Researcher: How can a small helical protein grip a surface where exposed aromatic side chains lie among acidic ones, covering the rings without stranding the charges? The target is a CdiI immunity protein domain-containing protein from Chryseobacterium.

Target sequence: MNLYTVIFEFMGGTYCSQNYSANEEKALLNALKENIENKELIDFKEDLLNEFNFWVEEIGVSPLDGLVNIWYFSFSYEDESYHCHIIKTVNL

Starting binder, a 94-residue minibinder: PTAQDVIQAAQDVIDAAQNADSDLSEPRENSRERIVHYLRVAQRLLREGDTRRAWTSPDLIHGRVLHYDPQWARRFAGDLEDAVDAAEELARSS

Folding the sequences together gives this model.
Amino acid sequence: MNLYTVIFEFMGGTYCSQNYSANEEKALLNALKENIENKELIDFKEDLLNEFNFWVEEIGVSPLDGLVNIWYFSFSYEDESYHCHIIKTVNL
Amino acid sequence: PTAQDVIQAAQDVIDAAQNADSDLSEPRENSRERIVHYLRVAQRLLREGDTRRAWTSPDLIHGRVLHYDPQWARRFAGDLEDAVDAAEELARSS
Repeated sequence: MNLYTVIFEFMGGTYCSQNYSANEEKALLNALKENIENKELIDFKEDLLNEFNFWVEEIGVSPLDGLVNIWYFSFSYEDESYHCHIIKTVNL
Repeated sequence: PTAQDVIQAAQDVIDAAQNADSDLSEPRENSRERIVHYLRVAQRLLREGDTRRAWTSPDLIHGRVLHYDPQWARRFAGDLEDAVDAAEELARSS
């Protein structure tokens, strides 16, 4: 289990969270579940999570070339763009 | 455009990405492998009749590569833009 910082950008908002996960892909999905429980997205919770799970399984997150411990994932759903950065965070 | 047109457009990008020279280090090769994989996922989805999801895959590639590796992406950007446009038009007409 590692600590990850997840930065989620949607509709001009920036949402930062941290969780302990086995890997960066799990960290993204756990952070999405937490951010979707924001009341503004509750009505689309199941559909949005299903689409994210599908694309994370199919293409995974992308390491940033030349950097360590940082990954990127972007997703477009119903004409909205979601941009995510995942950072493995050292917890001493 | 038909589903076959989009499959062919994705194939043109795959061919371009596999043949593009890189002036940069080994991380560029990882990006090439990921782009080819994403486009093959798009082709599979089109063959299964999922035109809406197939459009999303090329769009994701466009955002990821151009955002963090624009020099390499410019070498096949025309083919990628053509594939995204074709997939988007197919999804709109579906």

Modeller: Every structure and outcome here is computed, so binding is predicted and never measured. The binder meets the target with helices 2 and 3, and all mutations are in the binder.

Researcher: What do Tyr38 to Val and Leu60 to Trp do?

Modeller: The variant ranks level with the start, which remains the running best. On helix 2, Val38 still touches target Ile59 but has no hydroxyl for target Ser62. On helix 3, Leu60 rests against target Trp55, Ile59, Ser74 and Phe75, whereas the bulkier Trp only grazes Ser74.

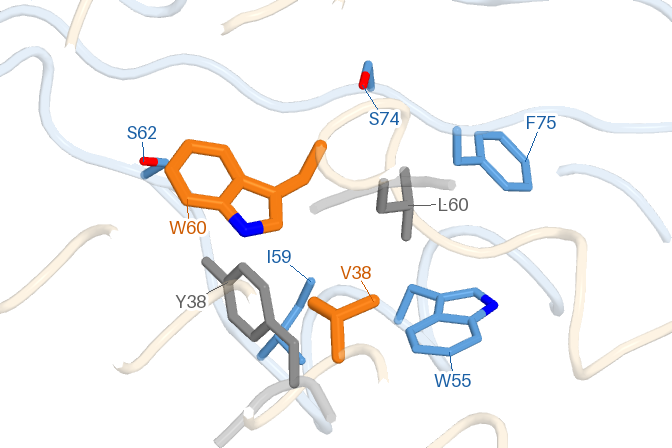
Tyr38 to Val and Leu60 to Trp near target Trp55, Ile59 and Ser74, with old side chains gray, new ones orange and target residues blue. Here and below, any dashes link polar atoms that lie close in one sampled model; the text counts only contacts that most of the models share.

Researcher: And Thr56 to His with Pro58 to Val, both in helix 3?

Modeller: This ranks better and becomes the running best. His56 lies against target Ser76, where Thr touched target Trp55 and Phe75, and binder Arg52 gains a salt bridge to target Asp79. Position 58 has no steady contact, though removing proline may steady the helix. Either mutation could be responsible.

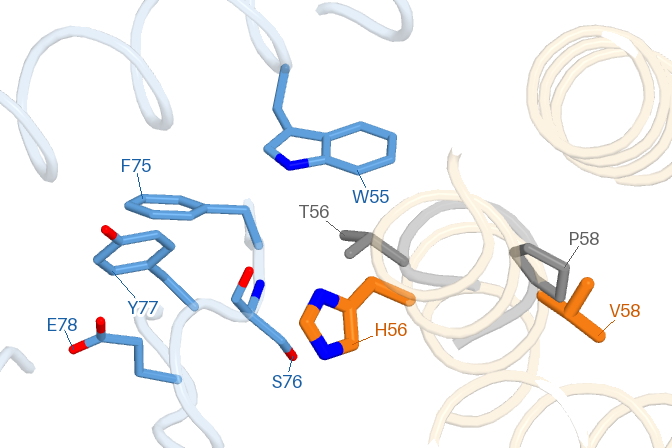
Thr56 to His and Pro58 to Val near target Trp55, Phe75 and Ser76.

Researcher: Ser57 to Phe with Arg64 to Asn?

Modeller: It scores far below the running best, with no reliable docking. In helix 3, Ser57 sits against target Trp55, while Arg64 hydrogen-bonds to target Ser62 and leans on target Tyr72. Phe may crowd the first site, and Asn may be too short for the second.

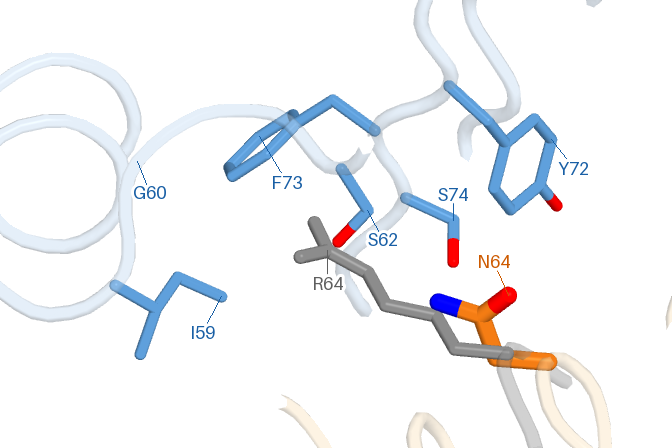
Arg64 to Asn near target Ser62 and Tyr72.

Researcher: What about Ala17 to Val and Pro27 to Asn?

Modeller: The ranking hardly moves, and neither is kept. Position 17, in helix 1, stays off the interface, and Asn27 in helix 2 touches target Asp65 as Pro does.

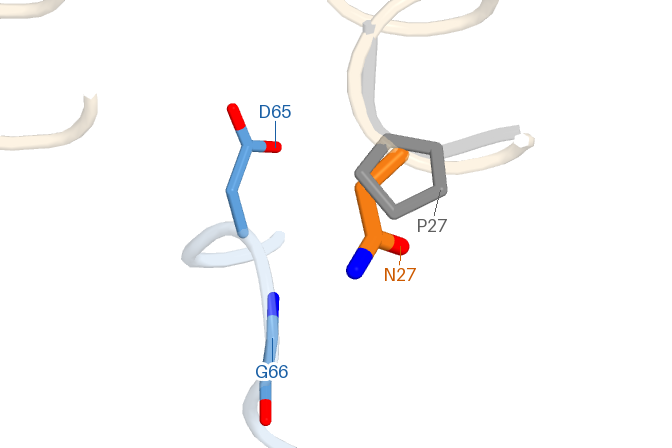
Pro27 to Asn near target Asp65 and Gly66.

Researcher: His56 to Lys with Asp69 to Glu?

Modeller: This variant is predicted to bind more weakly. Lys56 keeps the contact with target Ser76 and pairs with target Asp79, but binder Arg52 loses its own bridge there, so the cations may compete. Loop position 69 has no lasting contact either way.

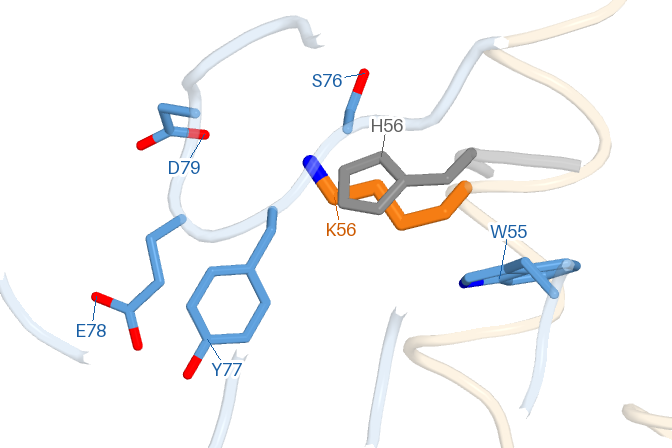
His56 to Lys near target Ser76 and Asp79.

Researcher: How do Val41 to Arg and Arg53 to Ile fare?

Modeller: They rank far worse, leaving the binder's placement uncertain. Val41 in helix 2 only brushes target Trp55 and Glu58. Arg53 in helix 3 pairs with target Glu51 and lies against target Phe54 and Trp55. Ile has neither its charge nor its reach, although the larger Arg41 could also interfere.

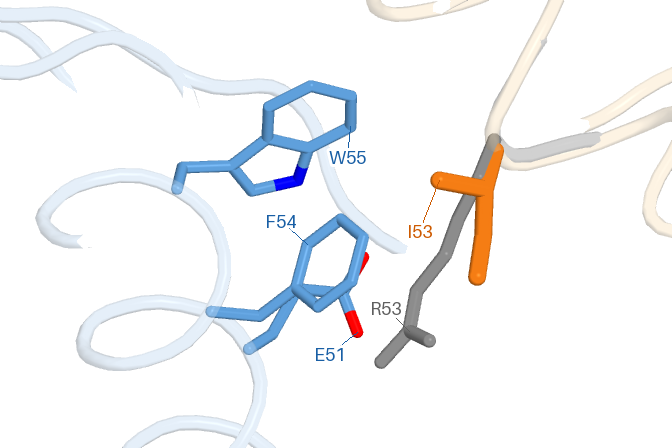
Arg53 to Ile, laid onto the earlier design's pose, near target Glu51, Phe54 and Trp55.

Researcher: Binder Trp55 to Lys with Ser57 to Asp?

Modeller: The pair scores far below the running best and yields no dependable complex. The binder's Trp55, in helix 3, only skims target Asp79. Asp57 would put a charge against the target's own Trp55, plausibly a costly burial.

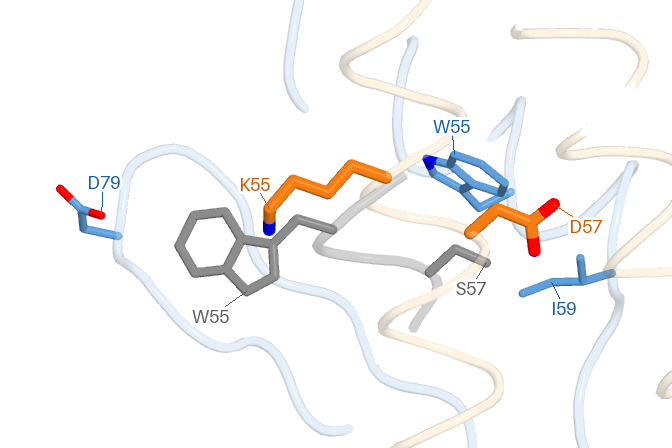
Binder Trp55 to Lys and Ser57 to Asp near target Trp55, Ile59 and Asp79.

Researcher: His56 to Glu with Ser57 to Lys?

Modeller: Predicted binding is much weaker, with no trustworthy arrangement. Glu would replace the ring beside target Ser76 with an acid near target Asp79. Phe, Asp and Lys at 57 all accompany large drops, suggesting little room beside target Trp55, though none is tested alone.

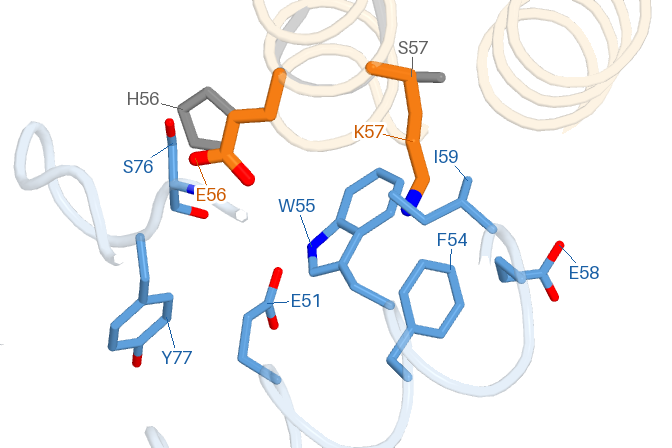
His56 to Glu and Ser57 to Lys, laid onto the earlier design's pose, near target Trp55 and Ser76.

Researcher: Arg44 to Tyr with Arg64 to Lys?

Modeller: That ranks far worse, and the docking is unresolved. Tyr cannot replace the salt bridge from Arg44, in helix 2, to target Glu58. Lys64 keeps the charge but lacks the flat guanidinium group that may suit target Ser62 and Tyr72.

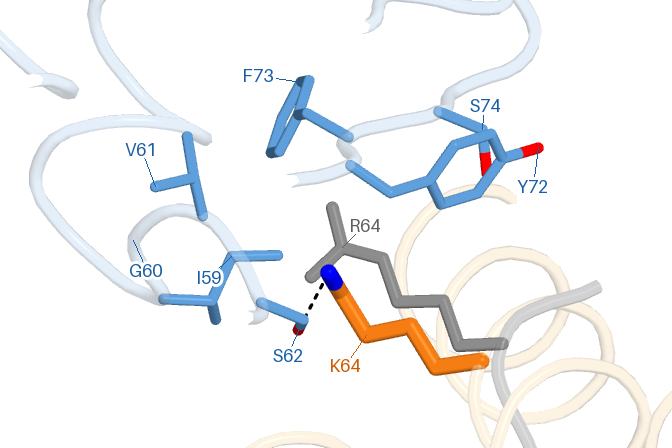
Arg64 to Lys near target Ser62 and Tyr72.

Researcher: What happens with Arg28 to Glu and Thr51 to Ser?

Modeller: The variant is predicted to bind much more tightly and becomes the running best. Neither position 28 in helix 2 nor 51 in helix 3 steadily touches the target, so direct contacts do not explain it. Elsewhere, binder Trp55 settles against target Asp79, while His56 hydrogen-bonds to that aspartate and meets target Trp55. Binder Ser31 loses its hydrogen bond to target Asp65. The helices may be seated differently.

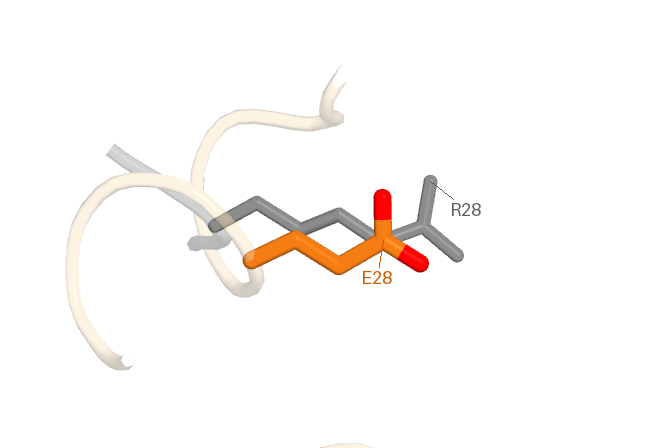
Arg28 to Glu, with no target residue close enough to be drawn.

Researcher: Arg34 to Leu with Arg53 to Leu?

Modeller: These score far below the running best, and no convincing complex emerges. Arg34, in helix 2, bridges to target Asp65, and Arg53 to target Glu51. Leucine offers hydrocarbon for packing but nothing for either acid.

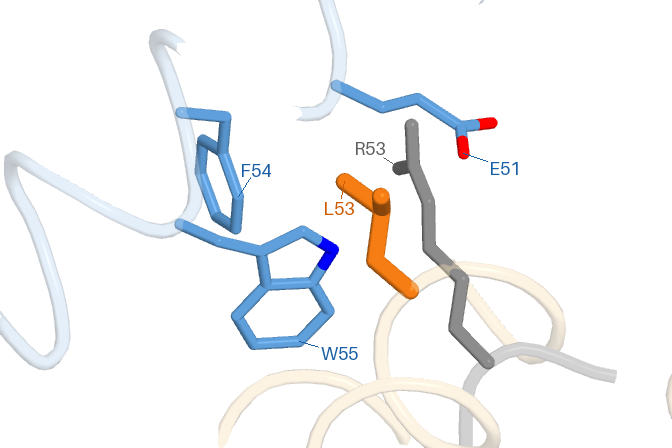
Arg53 to Leu near target Glu51, Phe54 and Trp55.

Researcher: Arg44 to Leu with Asp59 to Gln?

Modeller: This ranks far worse, with the binder's position in doubt. Asp59 in helix 3 only grazes target Ser81, so losing the bridge from Arg44 to target Glu58 seems the likelier cause.

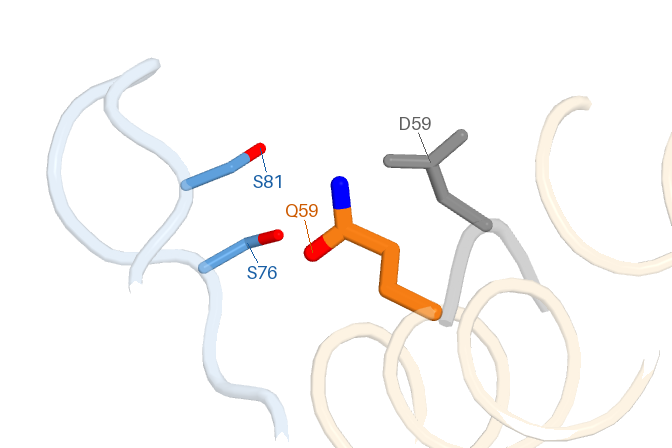
Asp59 to Gln near target Ser76 and Ser81.

Researcher: Arg34 to His with Arg64 to Gln?

Modeller: Much weaker binding is predicted. His34 touches target Ser62 in place of bridging to target Asp65. Gln64 hardly reaches that serine and leaves target Tyr72. New contacts elsewhere, including a bridge from binder Arg92 to target Asp79, evidently do not compensate.

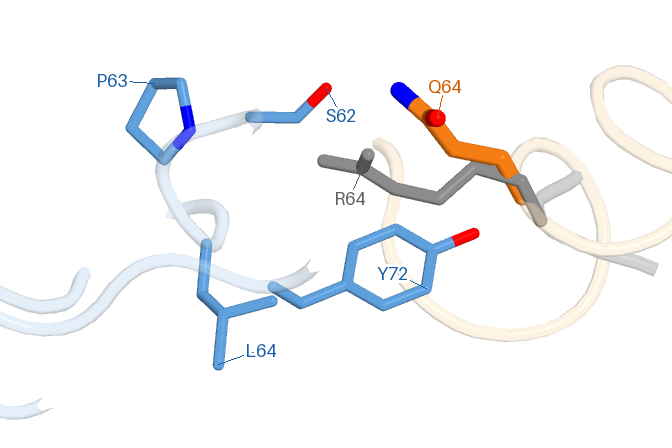
Arg64 to Gln near target Ser62 and Tyr72.

Researcher: And Arg34 to His with Leu60 to Trp?

Modeller: It scores far below the running best. His34 holds no steady contact, and Trp60 meets target Ile59 and Ser74 while leaving target Trp55 and Phe75. Trp60 appears in an earlier neutral variant, which points toward the lost Arg34 bridge, though the background differs.

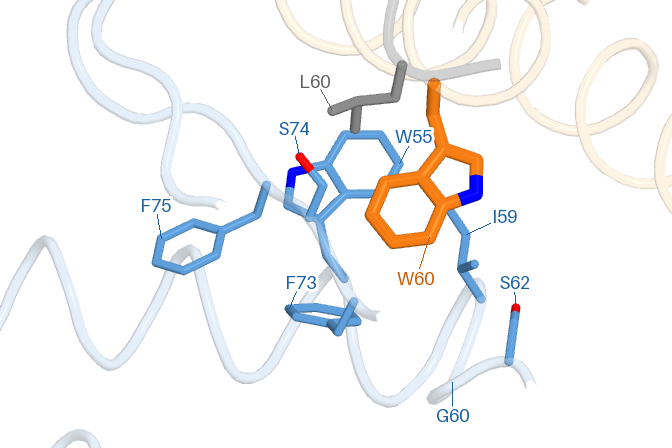
Leu60 to Trp near target Trp55, Ile59, Ser74 and Phe75.

Researcher: Pro1 to Met with Gly63 to Tyr?

Modeller: The variant ranks better and is carried forward as the running best. Tyr63 in helix 3 reaches target His83, where Gly has no side chain to offer. Met1, at the chain's start, stays off the interface, so the added ring is the likelier contributor.

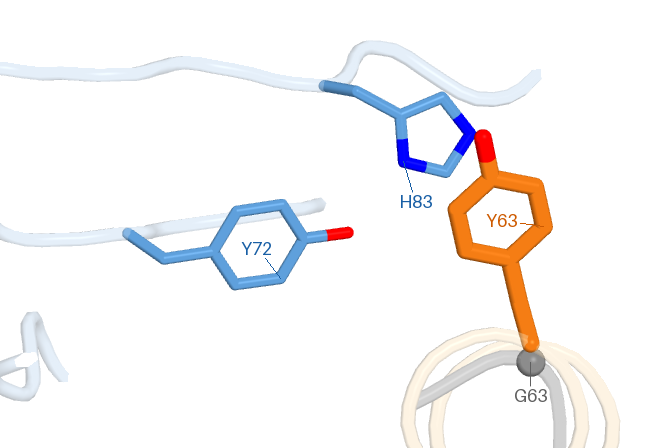
Gly63 to Tyr near target Tyr72 and His83.

Researcher: Arg44 to Glu with binder Trp55 to Phe?

Modeller: Together they rank far worse. Glu44 loses the bridge to target Glu58 and would repel it. The smaller Phe55 no longer meets target Asp79, and binder His56 lets go of that residue too.

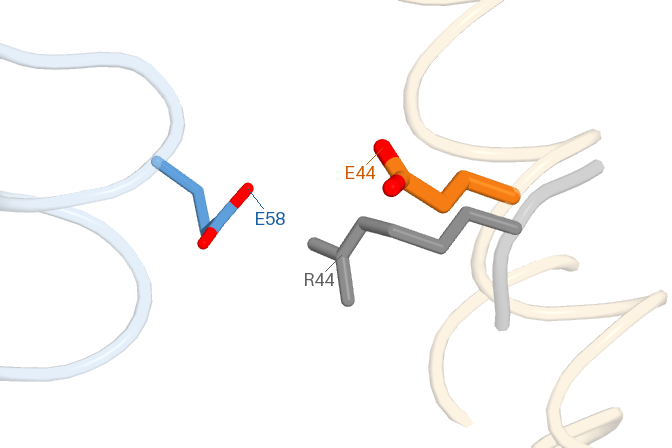
Arg44 to Glu near target Glu58.

Researcher: Ala9 to Leu with Arg52 to Leu?

Modeller: This is predicted to bind more weakly. Position 9 in helix 1 is away from the interface. Leu52, in helix 3, only brushes target Asp79 where Arg forms a salt bridge, and binder His56 loses its hydrogen bond there, suggesting the two support each other.

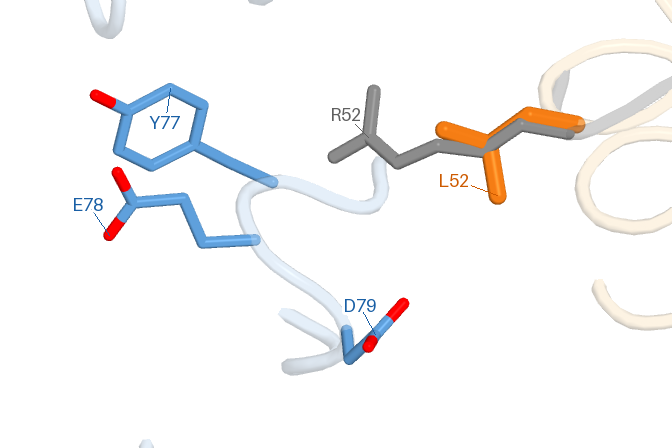
Arg52 to Leu near target Glu78 and Asp79.

Researcher: Arg53 to Lys with Leu60 to Phe?

Modeller: They score below the running best, and the contacts do not show why. Lys53 retains target Glu51, Phe54 and Trp55 as partners, while Phe60 keeps leucine's contacts and adds target Ser76 and Ser81. Touching more residues need not mean fitting better.

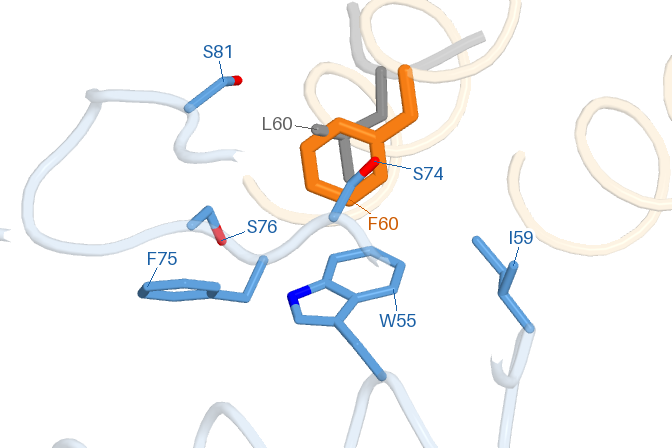
Leu60 to Phe near target Trp55, Ser74, Phe75, Ser76 and Ser81.

Researcher: Arg53 to Tyr with Tyr63 to Phe?

Modeller: That ranks worse. Tyr53 still lies against target Phe54 and Trp55, but offers target Glu51 a neutral hydrogen bond in place of a salt bridge. Phe63 still meets target His83. The lost charge may matter, though the missing hydroxyl at 63 could too.

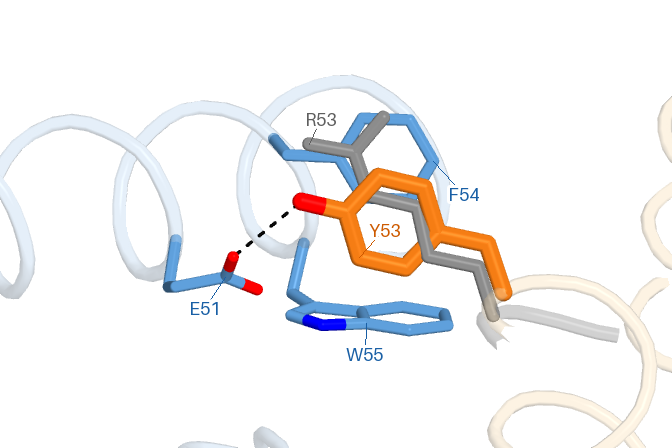
Arg53 to Tyr near target Glu51, Phe54 and Trp55.

Researcher: Which design is best overall, and what does this target want?

Modeller: The best carries Pro1 to Met, Arg28 to Glu, Thr51 to Ser, Thr56 to His, Pro58 to Val and Gly63 to Tyr. It ranks far better than the start, with a confidently predicted interface.

Final sequence: MTAQDVIQAAQDVIDAAQNADSDLSEPEENSRERIVHYLRVAQRLLREGDSRRAWHSVDLIHYRVLHYDPQWARRFAGDLEDAVDAAEELARSS

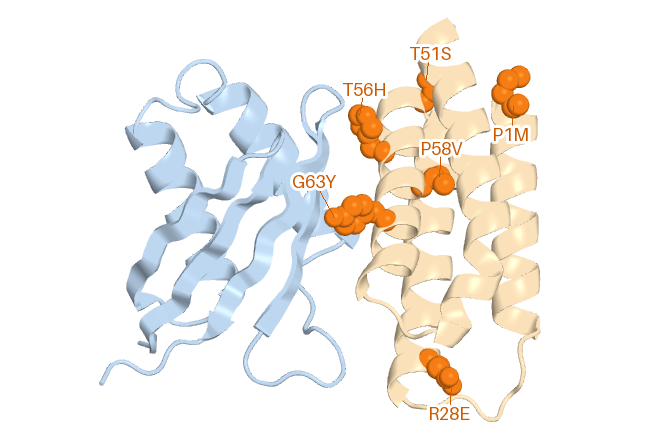
The final complex, with the target pale blue, the binder pale orange and side chains that differ from the start as orange spheres.

Modeller: Because mutations come in pairs, each preference is an inference. The predictions favor arginines at binder positions 34, 44, 52 and 53, facing target Asp65, Glu58, Asp79 and Glu51 respectively, and at 64, beside target Ser62 and Tyr72. Around target Trp55 they favor a small Ser57 and a moderately sized Leu60. Binder Trp55 and His56 suit target Asp79, and Tyr63 suits target His83. They disfavor replacing those arginines, even with lysine at 53 or 64, placing bulk or charge at 57, and putting Lys or Glu at 56.